The target was the bacterial hydrogenase maturation factor HypA.

Target sequence: MHEWSLASDFIARIEEEAKQRGASKITNINLKIGSLSGVSVEAFKFAFSVGIKESIISEDALKIEEISAVSKCSDCDKEFSDTMGLDACPYCGSYSKKLVSGNEMFAVSFEMEEKDV

Starting antibody Fv, numbered sequentially along each chain: VH: QVQLVQSGAEVKKPGASVKVSCKASGYTFTTYSINWVRQAPGQGLEWMGWITPGDGDTNYAQKVQGRVTMTADTSTSTAYMDLRSLRSDDTAVYYCARPGKNPDTGRLYAGGVWGQGTTVTVSS VL: DIVMTQTPLSLSVTPGQPASISCKSSQSPANGIRLVLVYWYLQKPGQPPQLLIYETSNRASGVPDRFSGSGSGTDFTLKISRVEAEDVGIYYCMQGDFLVWTFGQGTKVEIK

All structures and binding changes described here were predicted by computation rather than observed in experiments.

## Heavy Thr52 to Glu

Mutating heavy Thr52 to Glu left predicted binding about level with the parent, the starting Fv. In CDR-H2, threonine had only grazed target Gln20. Glutamate packed against target Lys19 and Gln20 and formed a salt bridge with the lysine, but its closeness to target Glu16 may have cancelled the benefit.

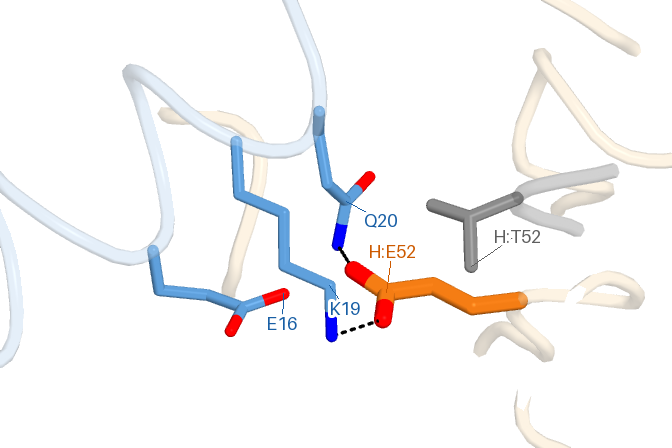
Heavy Thr52 (gray) to Glu (orange), with target Glu16, Lys19 and Gln20 in blue. Throughout, dashed lines are the polar contacts of just the one model drawn; a bond that most other predictions lack is treated as absent in the text.

## Heavy Thr31 to Ser

The heavy Thr31 to Ser mutation had little effect on predicted affinity. Both side chains merely skimmed the target around Lys19 and Gly22, so the methyl group removed from CDR-H1 probably contributed little.

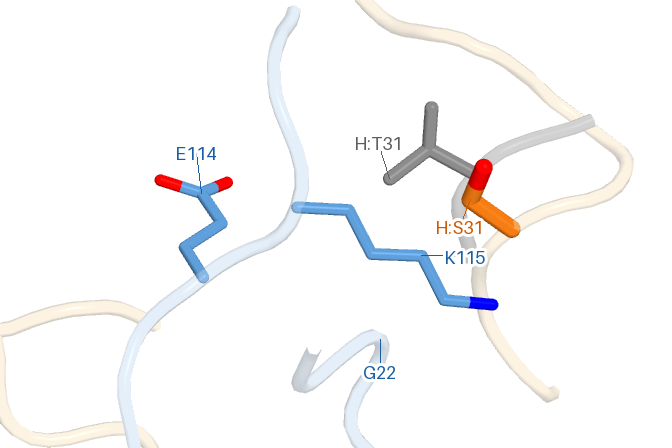
Heavy Thr31 to Ser, with target Gly22, Glu114 and Lys115.

## Heavy Leu108 to Asp

For heavy Leu108 to Asp, the prediction was much weaker binding. This CDR-H3 leucine had nestled among target Arg21, Ala23, Met112 and Glu114, with a backbone hydrogen bond to Arg21. The mutant could not be placed reliably, so lost hydrophobic packing was only a likely explanation.

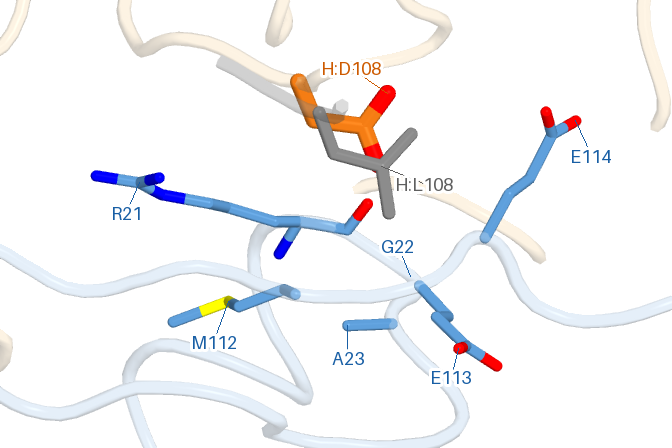
Heavy Leu108 to Asp, with target Arg21, Ala23, Met112 and Glu114.

## Heavy Ala110 to Ser

Computationally, the Fv carrying heavy Ala110 to Ser bound better than the parent and replaced it. In CDR-H3, alanine had lightly touched target Arg21. Serine also approached target Glu17, while light Tyr39 lost its hydrogen bond to target Arg21. A small hydroxyl group may suit these charged neighbours, although such faint contacts did not establish the cause.

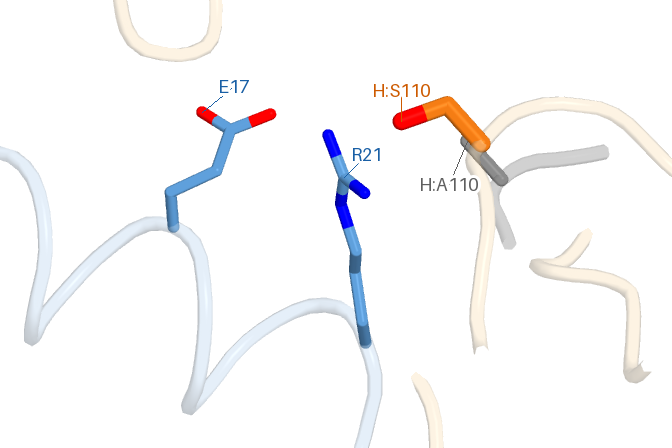
Heavy Ala110 to Ser, with target Glu17 and Arg21.

## Heavy Lys101 to Arg

Modelled binding of the heavy Lys101 to Arg mutant roughly matched that of the new parent. Either CDR-H3 side chain packed against target Glu114 and formed a salt bridge with it, suggesting that both positive residues served equally.

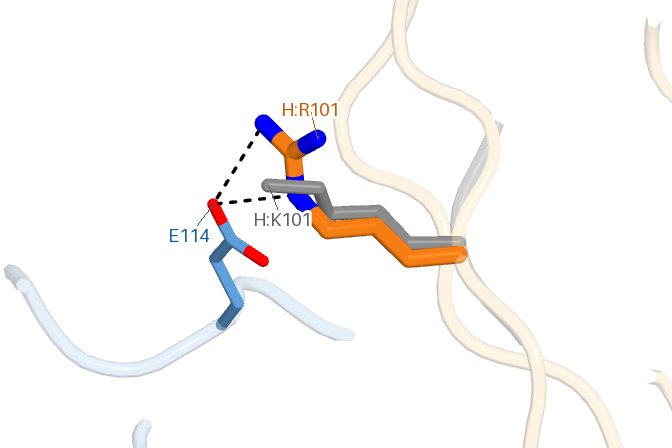
Heavy Lys101 to Arg, with target Glu114.

## Light Arg34 to Trp

The light Arg34 to Trp mutation spared predicted affinity. A salt bridge to target Glu104 disappeared, but this CDR-L1 position still lay against target Phe106 and kept its backbone hydrogen bonds with target Met105 and Ala107. Main-chain pairing can survive a change of side chain, which may explain the tolerance.

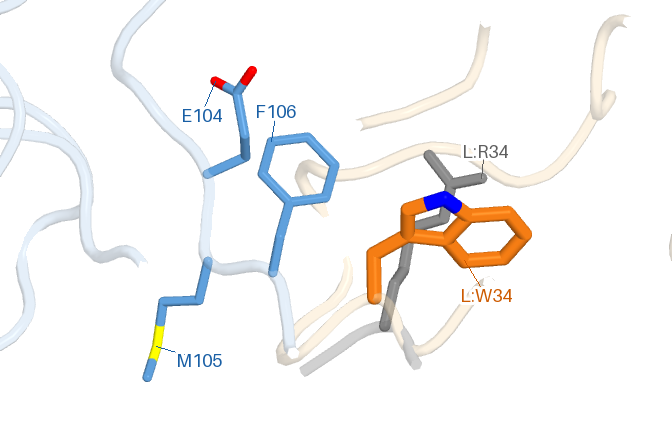
Light Arg34 to Trp, with target Glu104, Met105 and Phe106.

## Light Val36 to Ile

For light Val36 to Ile, predicted binding was essentially unchanged. Both β-branched residues rested on target Phe106 and paired the CDR-L1 backbone with target Ala107. The extra carbon found no new partner.

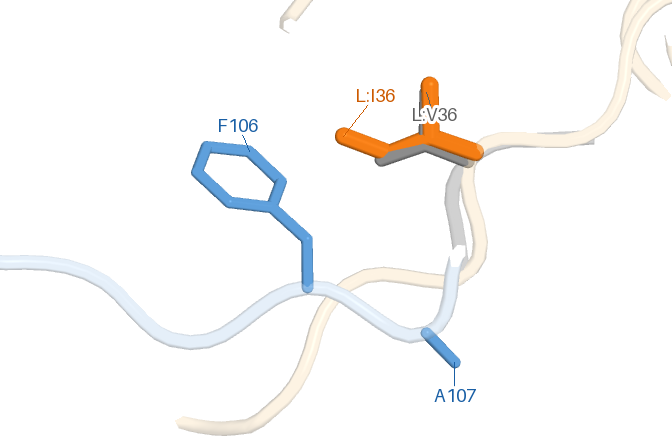
Light Val36 to Ile, with target Phe106 and Ala107.

## Heavy Tyr32 to Phe

In the model, the heavy Tyr32 to Phe mutant bound comparably to the parent. The CDR-H1 ring lay against target Arg21 and Gly22 with or without its hydroxyl group, which therefore appeared dispensable.

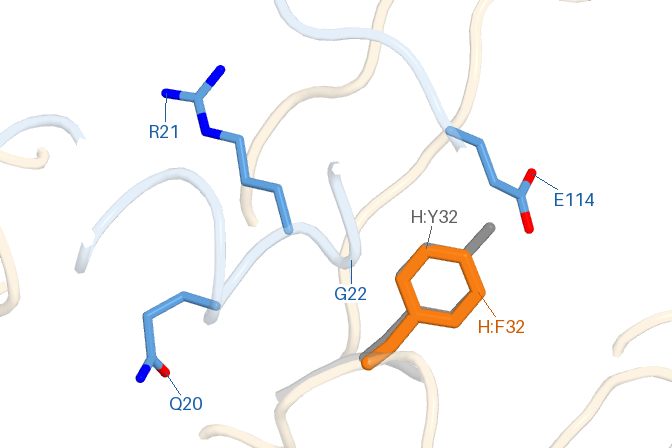
Heavy Tyr32 to Phe, with target Gln20, Arg21, Gly22 and Glu114.

## Light Leu99 to Asn

Binding computed for light Leu99 to Asn was on a par with the parent. Leucine in CDR-L3 had packed against target Glu16, Glu17 and Gln20, whereas asparagine hardly reached them. Hydrophobic contact with this polar stretch of helix was apparently worth little.

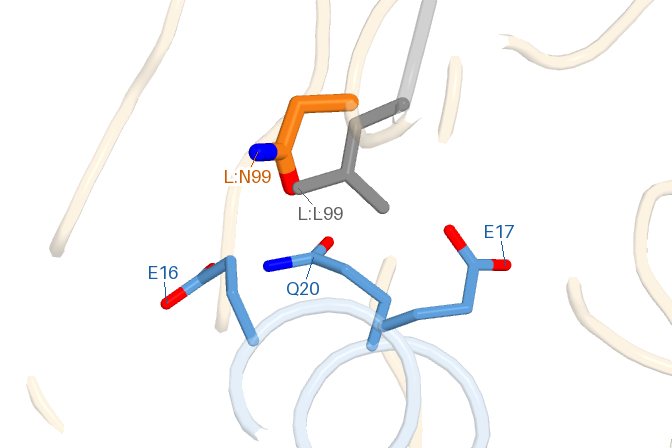
Light Leu99 to Asn, with target Glu16, Glu17 and Gln20.

## Light Ile33 to Asn

The light Ile33 to Asn mutation lowered predicted affinity. From CDR-L1, isoleucine had reached a hydrophobic cluster of target Phe10, Leu31, Phe44, Met105 and Phe106. Asparagine packed only against target Leu6 and Phe10, and a backbone hydrogen bond to target Arg13 was lost. A polar amide probably suited this greasy site poorly.

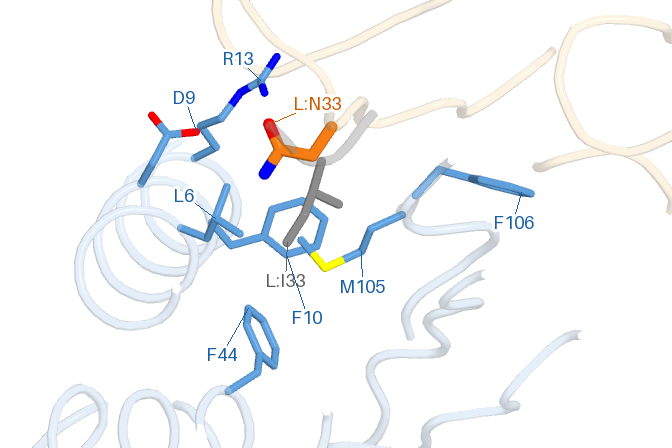
Light Ile33 to Asn, with target Leu6, Phe10, Arg13, Phe44, Met105 and Phe106.

## Light Glu55 to Trp

For light Glu55 to Trp, the prediction was weaker binding. This CDR-L2 position exchanged a salt bridge with target Arg21 for packing against target Phe110. The aromatic contact apparently could not repay the loss of the charge pair.

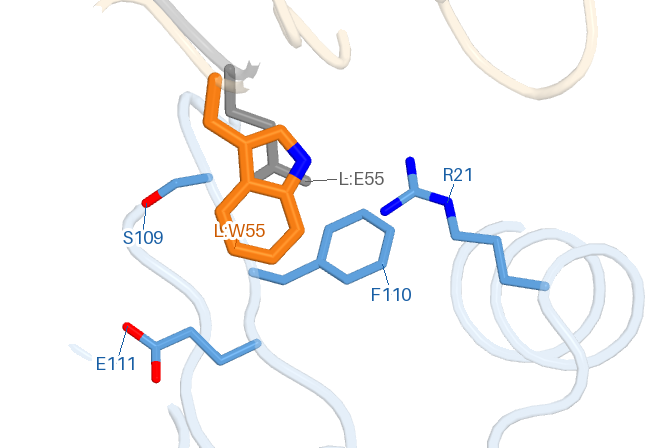
Light Glu55 to Trp, with target Arg21, Ser109, Phe110 and Glu111.

## Heavy Arg107 to Ile

Computationally, the heavy Arg107 to Ile mutant bound far better and became the parent, with heavy Ser110 retained. This CDR-H3 position lost its salt bridge with target Glu111 but still packed against that residue. Elsewhere, light Ile33 gained contact with target Leu6, and light Leu35 shifted from target Phe110 to Phe10. The contacts did not readily explain so large a gain, though isoleucine may cost less to desolvate and immobilize than arginine.

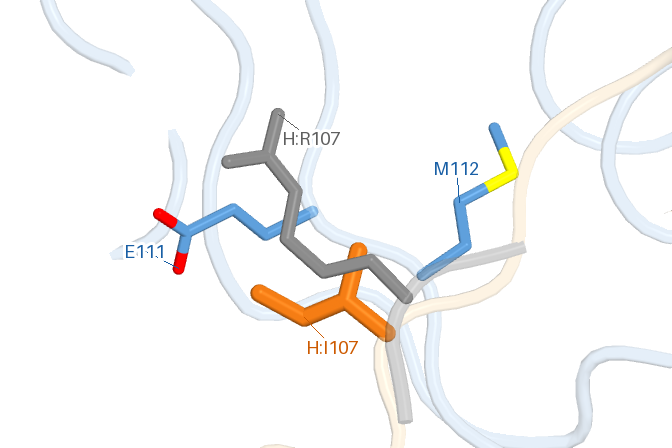
Heavy Arg107 to Ile, with target Glu111 and Met112.

## Heavy Leu108 to Asp beside Ile107

When heavy Leu108 to Asp was examined in the new parent, the result was a large loss of predicted binding. Leucine had packed against target Arg21, Ala23 and Met112 through Glu114, with backbone hydrogen bonds to Arg21 and Met112. Aspartate lost these contacts and placed its negative charge near target Glu114, probably adding repulsion.

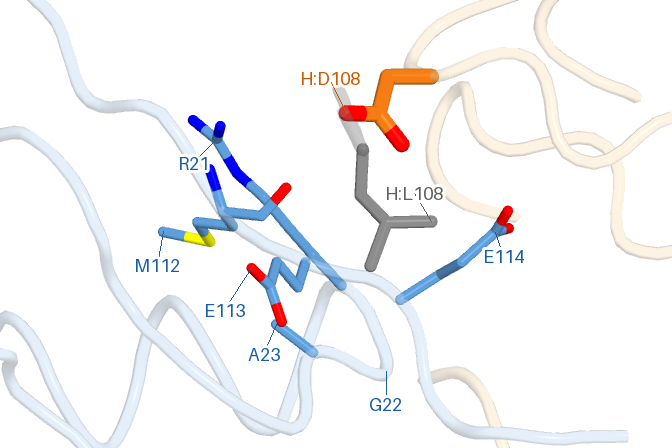
Heavy Leu108 to Asp, with target Arg21 through Ala23 and Met112 through Glu114.

## Light Asp97 to Leu

The light Asp97 to Leu mutation severely compromised predicted affinity. Aspartate in CDR-L3 had scarcely met target Glu17, whereas leucine packed against both it and target Phe110. However, light Ile33 lost its backbone hydrogen bond to target Arg13, and light Val36 lost contact with target Phe106. The damage may thus have been indirect, through disturbance of CDR-L1.

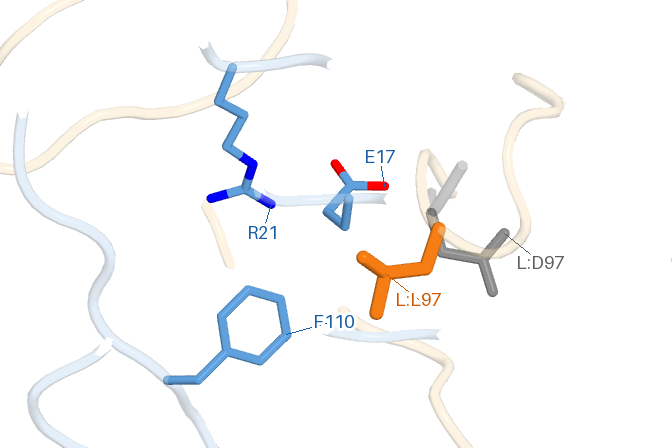
Light Asp97 to Leu, with target Glu17, Arg21 and Phe110.

## Light Tyr39 to Trp

For light Tyr39 to Trp, modelled binding was weakened. Neither ring made more than marginal contact with target Arg21, but light Glu55 lost its packing against target Ser109, and light Phe98 lost contacts with target Glu16 and Glu17. The bulkier indole may have displaced its neighbours.

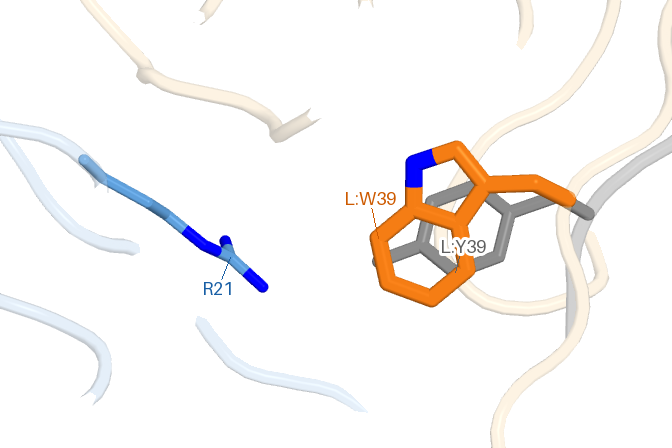
Light Tyr39 to Trp, with target Arg21.

## Light Leu35 to Met

The Fv carrying light Leu35 to Met was predicted to bind much like the parent. Leucine in CDR-L1 had leaned on target Phe10, while methionine met target Arg13 and Phe110 instead, in what seemed an even trade.

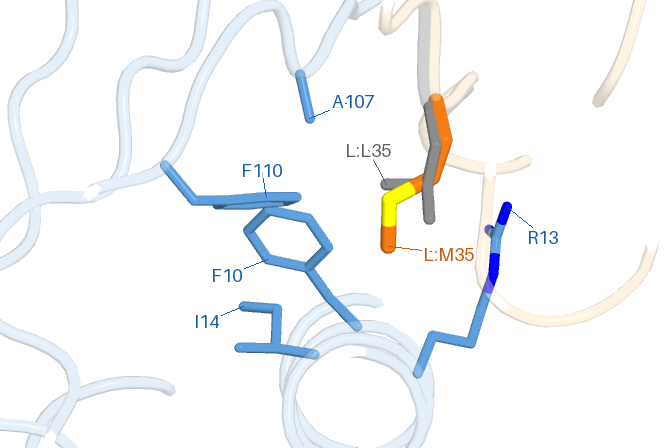
Light Leu35 to Met, with target Phe10, Arg13 and Phe110.

## Heavy Pro99 to Glu

Computed binding of the heavy Pro99 to Glu mutant fell far below that of the parent. Both residues packed against target Arg21, but glutamate formed no salt bridge with it, and light Phe98 lost contacts with target Glu16 and Glu17. Proline restricts the backbone, so its removal may have unsettled CDR-H3.

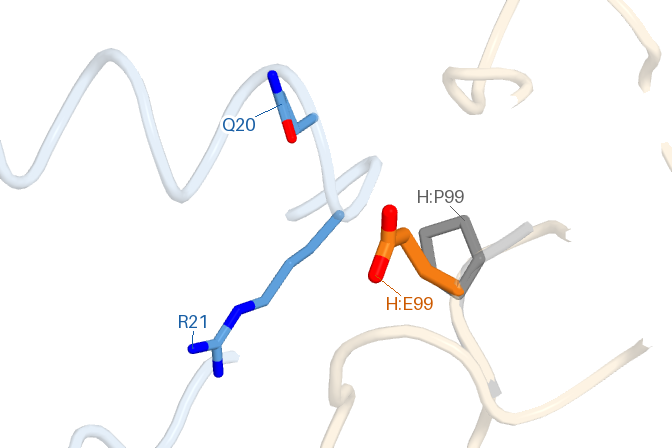
Heavy Pro99 to Glu, with target Gln20 and Arg21.

## The resulting design

The best design carried forward only heavy Ala110 to Ser and heavy Arg107 to Ile, and was predicted to bind far better than the starting Fv.

Final sequences: VH: QVQLVQSGAEVKKPGASVKVSCKASGYTFTTYSINWVRQAPGQGLEWMGWITPGDGDTNYAQKVQGRVTMTADTSTSTAYMDLRSLRSDDTAVYYCARPGKNPDTGILYSGGVWGQGTTVTVSS VL: DIVMTQTPLSLSVTPGQPASISCKSSQSPANGIRLVLVYWYLQKPGQPPQLLIYETSNRASGVPDRFSGSGSGTDFTLKISRVEAEDVGIYYCMQGDFLVWTFGQGTKVEIK

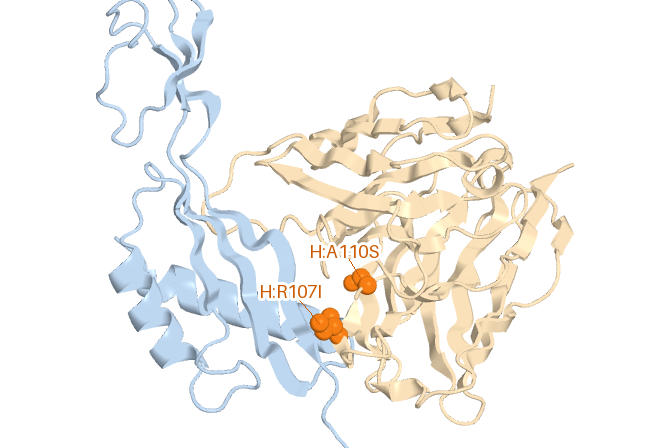
The final complex, with the target pale blue, the binder pale orange and the side chains of heavy Ile107 and Ser110 as orange spheres.

Against HypA, the predictions favored hydrophobic side chains at light 33, in the cluster around target Phe10, and at heavy 108, between target Ala23 and Met112. They preferred isoleucine to arginine at heavy 107, glutamate at light 55 opposite target Arg21, and serine at heavy 110, which hydrogen-bonded to target Glu17 in the final model. Backbone pairing through light 34 and 36 tolerated the substitutions tried, while heavy 32 accepted either tyrosine or phenylalanine and heavy 101 either lysine or arginine.

The predictions disfavored asparagine or aspartate in place of the hydrophobic anchors, tryptophan at light 39 or 55, and the tested replacements of heavy Pro99 and light Asp97. These last two residues made little contact with the target, but may have held the binding loops in shape.